# Mutating a minibinder against a Cohnella Mov34/MPN/PAD-1 family protein

The target is a Mov34/MPN/PAD-1 family protein from Cohnella.

Target sequence: MTAIRQANMSEAAREKLIRDCLARAPYETCGILLGTIENDRLYADEHRLVRNASAEPFATFRFDPADWVRVYYDAQKNQRSIVGIFHSHPQGSPTPSALDRAGWDGWATYWIVSLADGHANVHVFGRTPWNEWTKIATNPKPR

Starting binder: MEKEEKRRKEIEEYKKIAKSELKKYEEKLEKIKDIEGFDYLKKLYDAFKEYIDDPDTDFEAFLDLFRRQFLNVLKQNKNQ

Predicted starting complex, target first:
Amino acid sequence: MTAIRQANMSEAAREKLIRDCLARAPYETCGILLGTIENDRLYADEHRLVRNASAEPFATFRFDPADWVRVYYDAQKNQRSIVGIFHSHPQGSPTPSALDRAGWDGWATYWIVSLADGHANVHVFGRTPWNEWTKIATNPKPR
Amino acid sequence: MEKEEKRRKEIEEYKKIAKSELKKYEEKLEKIKDIEGFDYLKKLYDAFKEYIDDPDTDFEAFLDLFRRQFLNVLKQNKNQ
């Protein structure tokens, strides 16, 4: 498996993702990222929300099973590739918690949208072949 | 007419394969019915069944989704 070394998202796509996460704070927002992977570079151009069915949505997320299957089916039918999953930390760390690291595997990248005191940042993580989490460089160009 | 009969045969073959694969997953679910995460996997499986009769469904993509989620549940239980 080729490790992803750079994740790209246009400013417009980033703004839409952040807007959706802010609209649902203080609940954790979650979903998928659609795009392409070319060699070791990832391009995320859209996101899709999946309902958070966690019993503790202020601090955790869990994809609602029916909504997840619907979102997955729609991506498959439209020939869109899922390049990662995301969730937000409305007043939390920009890094994955131990629970985050234990719960979701099998995707190329894992995205965290940190929201704190009116500031929003997107952080991207991948896994090494030795199952270690590593932060992936992001390179949104100003435009 | 020949194209319509060929498609009908393809749909029947798809349904047969899909039913066989679903049975294998039901057996896997029964083996873990007592562990944390079973209810989630069962609900995911039940939701997927709503799409299995659509012959345009990419069955292999859904099997891949189930395998990933099943492995995640097993990982969560190994850490307990």

All structures and binding outcomes here are computational estimates, and none has been measured.

## Binder helix 3 and the target loop around Trp107

Trial 1 makes Arg68Lys, Lys75Arg and Gln76Glu in the starting binder, our first reference, and predicted binding worsens. Arg68 lies against the target's Trp107 and hydrogen-bonds to its Gly106 backbone, whereas the shorter lysine only grazes Gly106. Arg75 preserves a salt bridge to target Asp105, and Glu76 adds one to target Arg62. These may not repay the losses at position 68.

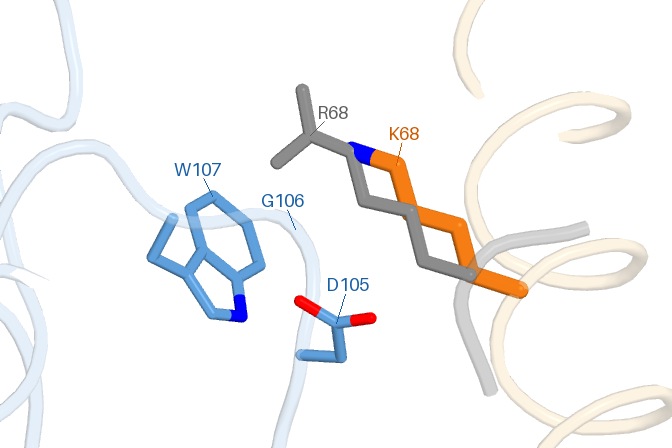
Arg68Lys beside target Asp105, Gly106 and Trp107, with the old side chain gray, the new one orange and target residues blue. In every panel, a dashed line is a polar contact in that particular model; some don't hold up in repeat predictions, and the text doesn't count them.

In trial 2, there is reason to expect that Arg68Met with Gln69Val makes binding stronger. Methionine gives up the hydrogen bond but keeps a flexible, nonpolar chain against the target's Trp107. Val69 settles against target Trp104, which glutamine hardly reached. Binder Tyr40 also gains contact with target Trp104 and Phe63, including a hydrogen bond to the latter's backbone. Better coverage of these aromatic residues may explain the gain. Both mutations enter the reference.

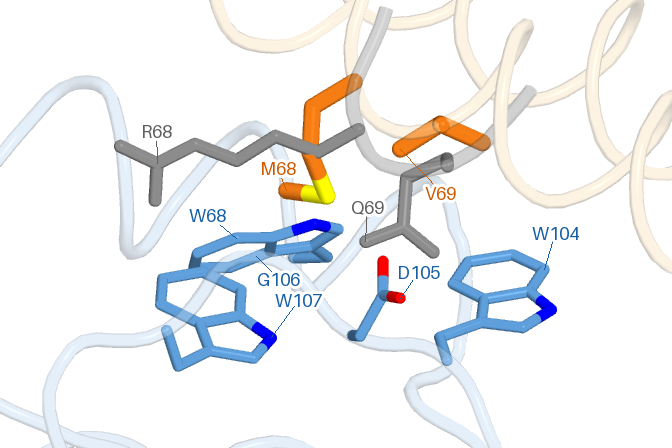
Arg68Met and Gln69Val near target Trp68, Trp104 and Trp107.

## Binder helices 2 and 3 along the target helix

The trial 3 variant, Tyr40Asn with Phe62Leu, should bind far less tightly than the reference. Tyr40 spans the target's Arg62, Phe63, Pro65 and Trp104, while Phe62 rests on its Val69, Tyr72, Tyr73 and Gln76. With both rings replaced by smaller side chains, the model finds no reliable placement for the binder.

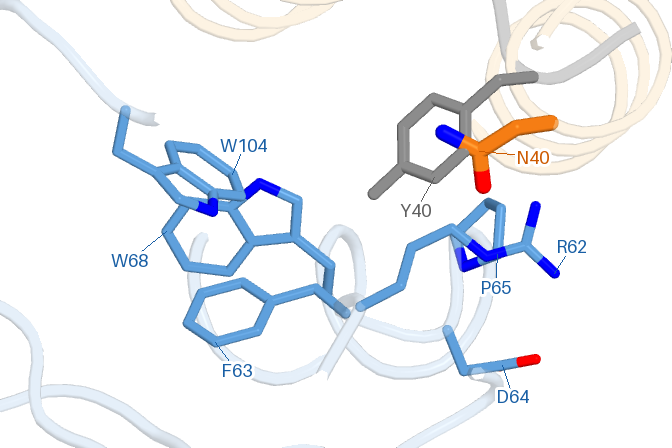
Tyr40Asn near target Arg62, Phe63, Pro65 and Trp104.

Predicted affinity after Lys43Leu and Leu44Arg, trial 4, stands far below the reference. Both original residues touch the target's Pro65, and Leu44 also meets its Val69. The variant has no dependable pose to inspect, but forcing a charged arginine into this nonpolar patch is a plausible cause.

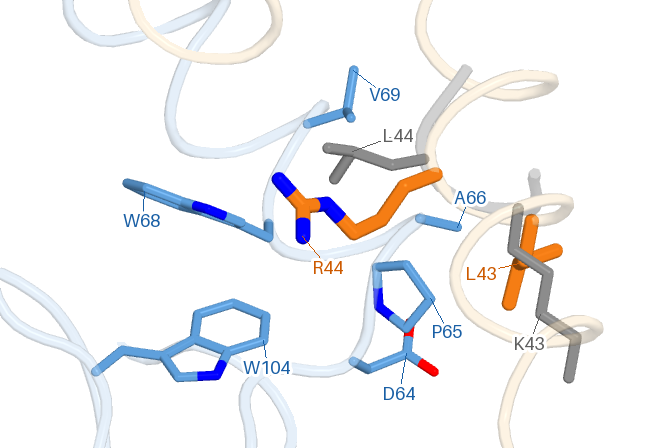
Leu44Arg and Lys43Leu near target Pro65 and Val69, with the variant laid onto the earlier design's pose.

Trial 5 combines Tyr51Ala and Gln76Glu, and modelled binding worsens sharply. Alanine cannot replace the tyrosine's packing against target Val69 and Tyr73, and binder Ala47 and Asp54 also lose contacts. Glu76 retains glutamine's contacts with target Trp104 and again pairs with target Arg62, so the missing ring is the likelier cost.

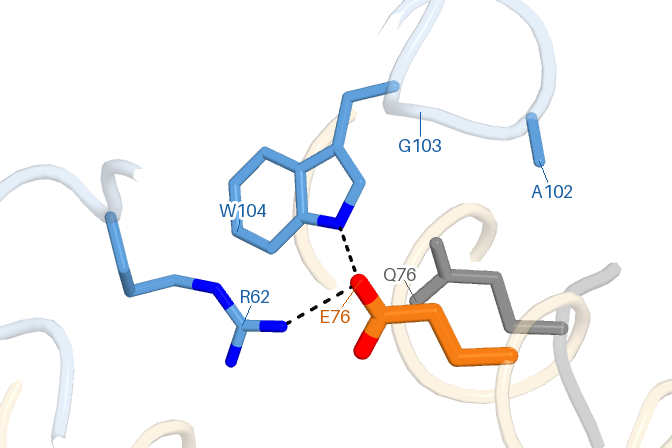
Gln76Glu near target Arg62, Gly103 and Trp104.

For trial 6, we expect Leu44Phe, Ala47Glu and Asn72Val to make binding weaker. Phe44 reaches the target's Trp68, but Glu47 puts a charge against its nonpolar Ala66 and Val69. Val72 lacks asparagine's hydrogen bond to the target's Asp105 backbone, and binder positions 40, 69 and 72 all lose their packing on target Trp104. Any of these changes could contribute.

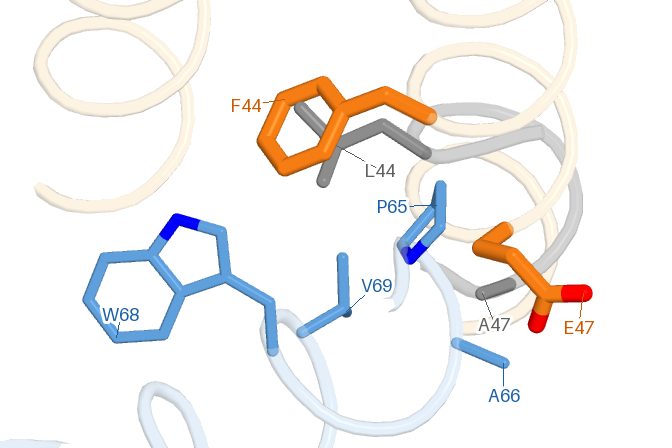
Leu44Phe and Ala47Glu beside target Pro65, Ala66, Trp68 and Val69.

The Asp56Glu and Leu65Gly variant of trial 7 should bind much less tightly. In the binder's loop, the longer Glu56 forms a salt bridge to target Lys77, while Asp54 loses its own. Leu65 lies against the target's Trp68 and Tyr72, but glycine offers only a backbone hydrogen bond to Tyr72. It probably leaves a gap and may also loosen helix 3.

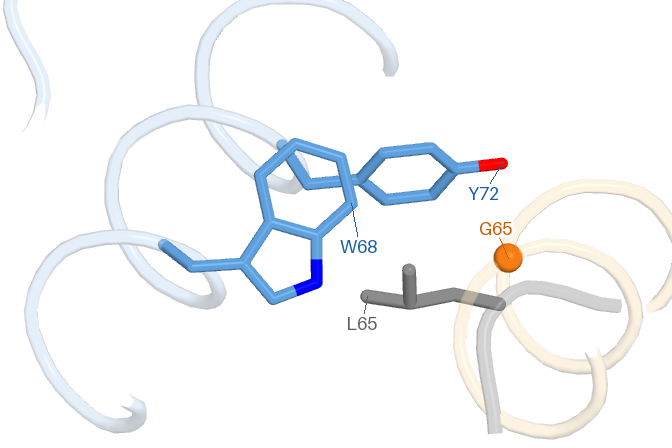
Leu65Gly beside target Trp68 and Tyr72.

Computed affinity after Tyr40Leu and Phe62Leu, trial 8, falls far below the reference. As in trial 3, no convincing pose emerges. Keeping both positions hydrophobic is not enough, perhaps because leucine lacks a ring's broad face. Since both trials include Phe62Leu, neither separates out the role of position 40.

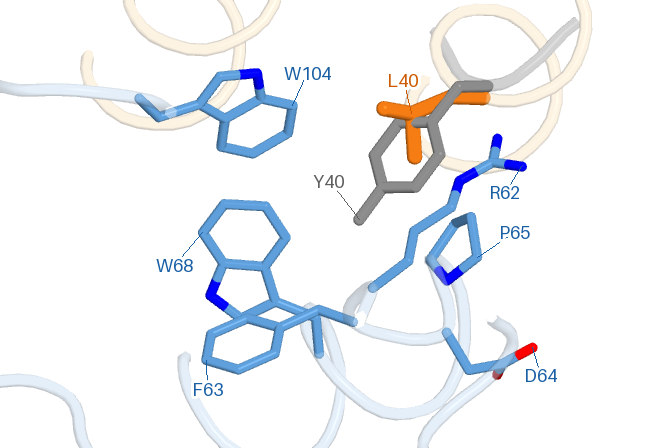
Tyr40Leu near target Arg62, Phe63, Pro65 and Trp104.

Trial 9 pairs Phe62Val with Asn72Arg, and predicted binding drops steeply. Valine only brushes the target's Tyr72 and Tyr73, where phenylalanine packs broadly. Arg72 trades contacts with target Trp104 and Asp105 for packing and a hydrogen bond at Gly103. Binder Phe48 and Thr57 now meet the target helix, but apparently do not make up the difference.

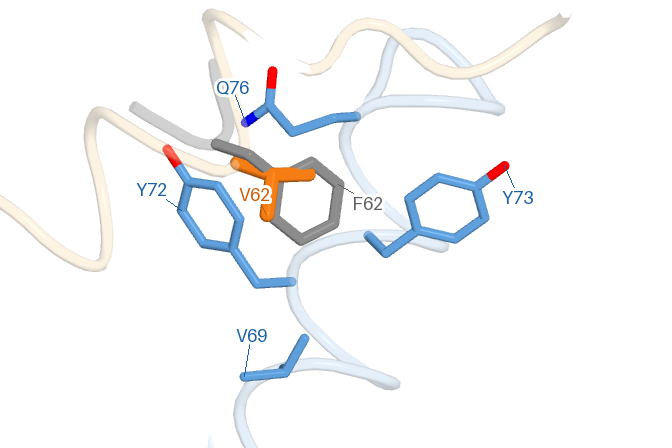
Phe62Val facing target Val69, Tyr72, Tyr73 and Gln76.

## The target's Trp68, Tyr72 and neighboring residues

In trial 10, Tyr40Trp, Ala61Gln and Leu71Ala are expected to leave binding about the same. The larger Trp40 keeps tyrosine's contacts and extends to the target's Trp68. Gln61 retains the backbone hydrogen bond to target Tyr72, and position 71 has no lasting contact with the target in either form. The mutations seem tolerated, but the reference stays.

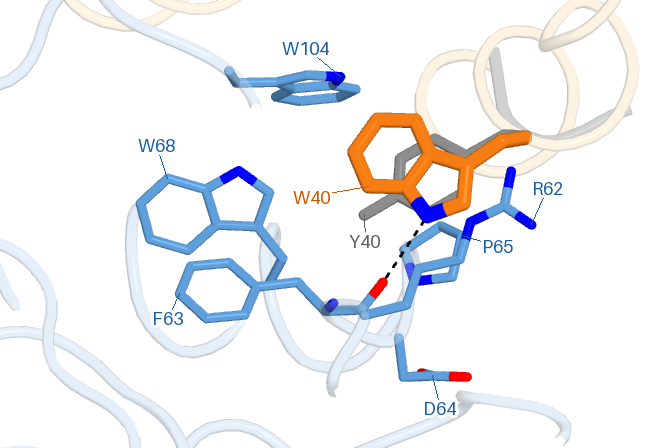
Tyr40Trp near target Phe63, Pro65, Trp68 and Trp104.

The trial 11 variant, Asp56Glu with Ala61Tyr, should bind about as well as the reference and is not carried forward. Glu56 engages the target's Gln76 and Lys77 more closely. Tyr61 adds packing on target Gln76 and keeps the backbone hydrogen bond, which needs no particular side chain. Tolerance of Asp56Glu here points to Leu65Gly as the main cost in trial 7.

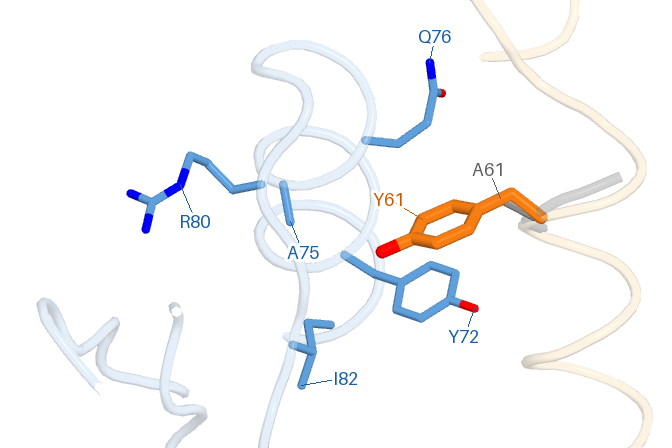
Ala61Tyr near target Tyr72, Ala75 and Gln76.

Modelled affinity after Phe62His and Leu65Tyr, trial 12, lies far below the reference. Both original side chains make nonpolar contact with the target's Tyr72, and the variant cannot be placed with confidence. Histidine may be too polar for this surface, or tyrosine too bulky for the space beside target Trp68.

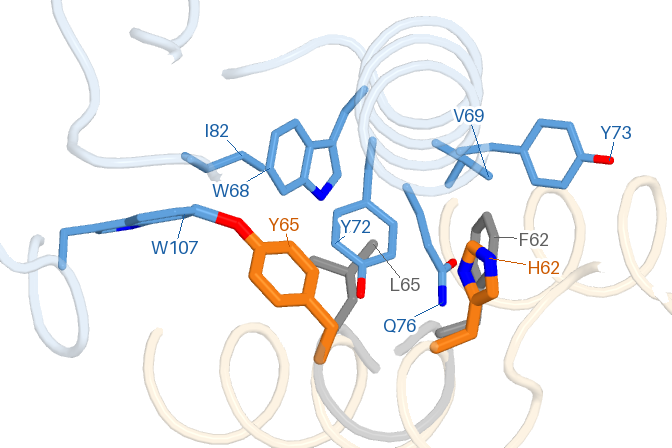
Phe62His and Leu65Tyr near target Trp68, Val69, Tyr72 and Tyr73.

Trial 13 introduces Asp54Glu and Met68Glu, and computed binding worsens. Glu54 still touches the target's Tyr73 but loses the hydrogen bond to it and the salt bridge to target Lys77. Glu68 leaves target Trp107 altogether. Like lysine in trial 1, it seems less suited to that ring than methionine or arginine, though neither trial isolates the position.

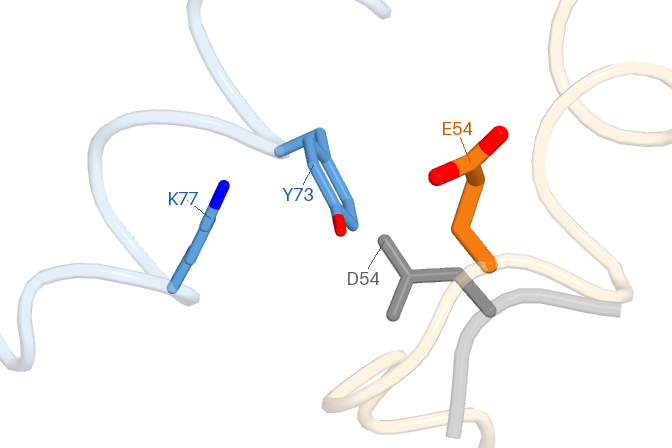
Asp54Glu beside target Tyr73 and Lys77.

## Binder helix 2 and the patch around target Pro65

In trial 14, we expect Ile17Leu, Phe38Tyr and Leu44Phe to make binding neither stronger nor weaker. Positions 17 and 38 make no sustained contact with the target. Phe44 keeps leucine's packing on target Pro65 and Val69 and adds Trp68, while the salt bridge to target Lys77 passes from binder Asp54 to Asp56. The ring appears to fit without a clear benefit, and the reference is unchanged.

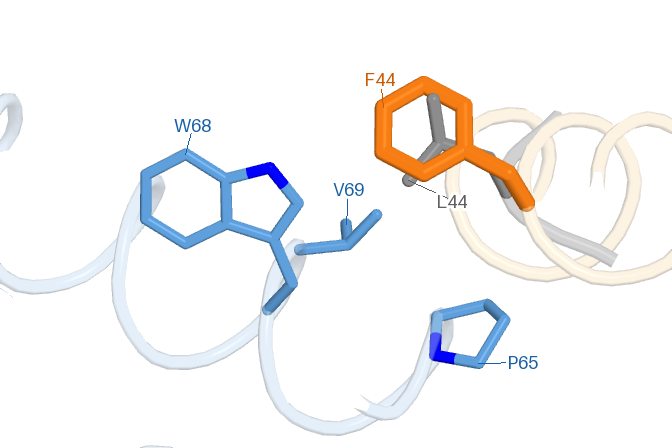
Leu44Phe beside target Pro65, Trp68 and Val69.

The trial 15 variant, with Tyr40Trp, Ala61Gln and Val69Glu, should bind more tightly than the reference. Trp40 trades packing on the target's Phe63 and Trp104 for Trp68, keeping the hydrogen bond to the Phe63 backbone. Gln61 shifts its packing from target Tyr72 to Gln76. Glu69 leaves target Trp104 and hydrogen-bonds to Trp68, whose ring NH is a natural partner for a carboxylate.

Trial 10 shares the first two mutations and shows no predicted gain, which points toward Glu69. That trial also carries Leu71Ala, however, so the comparison is imperfect. All three mutations join the reference.

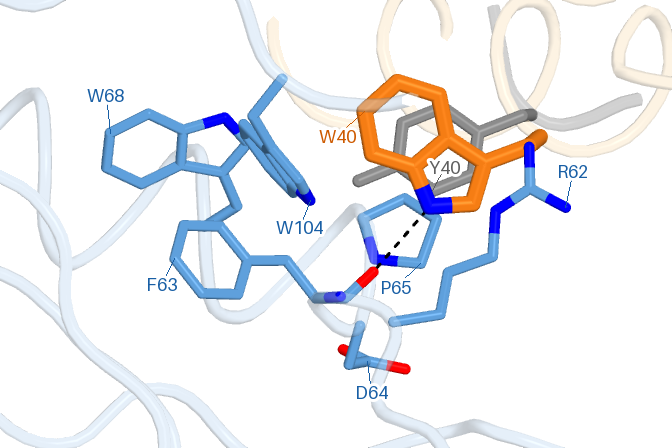
Tyr40Trp near target Arg62, Phe63, Pro65 and Trp68.

Predicted affinity after Lys43Asp, Leu44Phe and Tyr51Ala, trial 16, stands below this new reference. Asp43 still touches the target's Pro65, and Phe44 meets the same target residues as leucine. Ala51 scarcely reaches target Val69 and Tyr73, so the lost tyrosine is again a likely cause, as in trial 5.

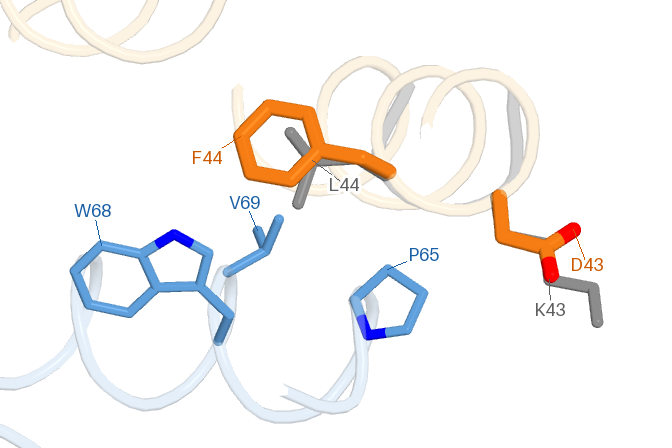
Leu44Phe and Lys43Asp beside target Pro65, Trp68 and Val69.

## The whole interface

The best design comes from trial 15 and differs from the start by Tyr40Trp, Ala61Gln, Arg68Met and Gln69Glu. It is predicted to bind far better than the starting binder, with a confidently modelled interface.

Final binder: MEKEEKRRKEIEEYKKIAKSELKKYEEKLEKIKDIEGFDWLKKLYDAFKEYIDDPDTDFEQFLDLFRMEFLNVLKQNKNQ

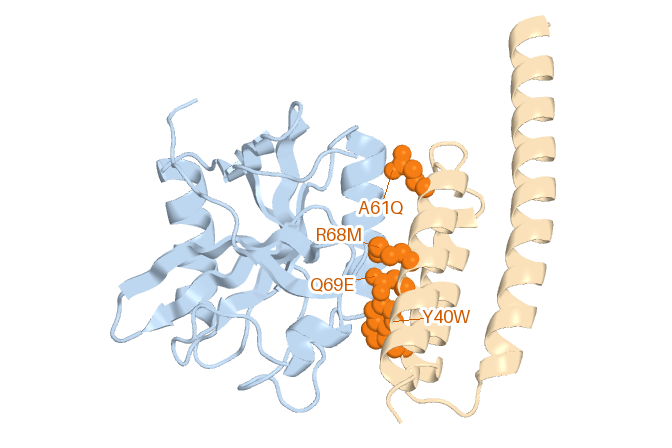
The final complex, with the target pale blue, the binder pale orange and the side chains that differ from the start as orange spheres.

The predictions favor close, largely nonpolar coverage of the target's Pro65, Trp68, Val69, Tyr72 and Tyr73. On binder helix 2, that means tryptophan or tyrosine at 40, leucine or phenylalanine at 44, a small alanine at 47 and tyrosine at 51. On helix 3, it means phenylalanine at 62 and leucine at 65, with methionine at 68 reaching the target's Trp107.

Around this core, the favored design places binder Glu69 at target Trp68, Asn72 and Lys75 at target Asp105, and Asp54 at target Tyr73. Binder positions 56 and 61 appear more permissive.

The predictions argue against shrinking the side chains at 51, 62 or 65, putting charge at 44 or 47, or using lysine or glutamate at 68. Because the mutations come in groups, these preferences remain inferences. In these models, a new salt bridge at the edge does not make up for lost packing in the center.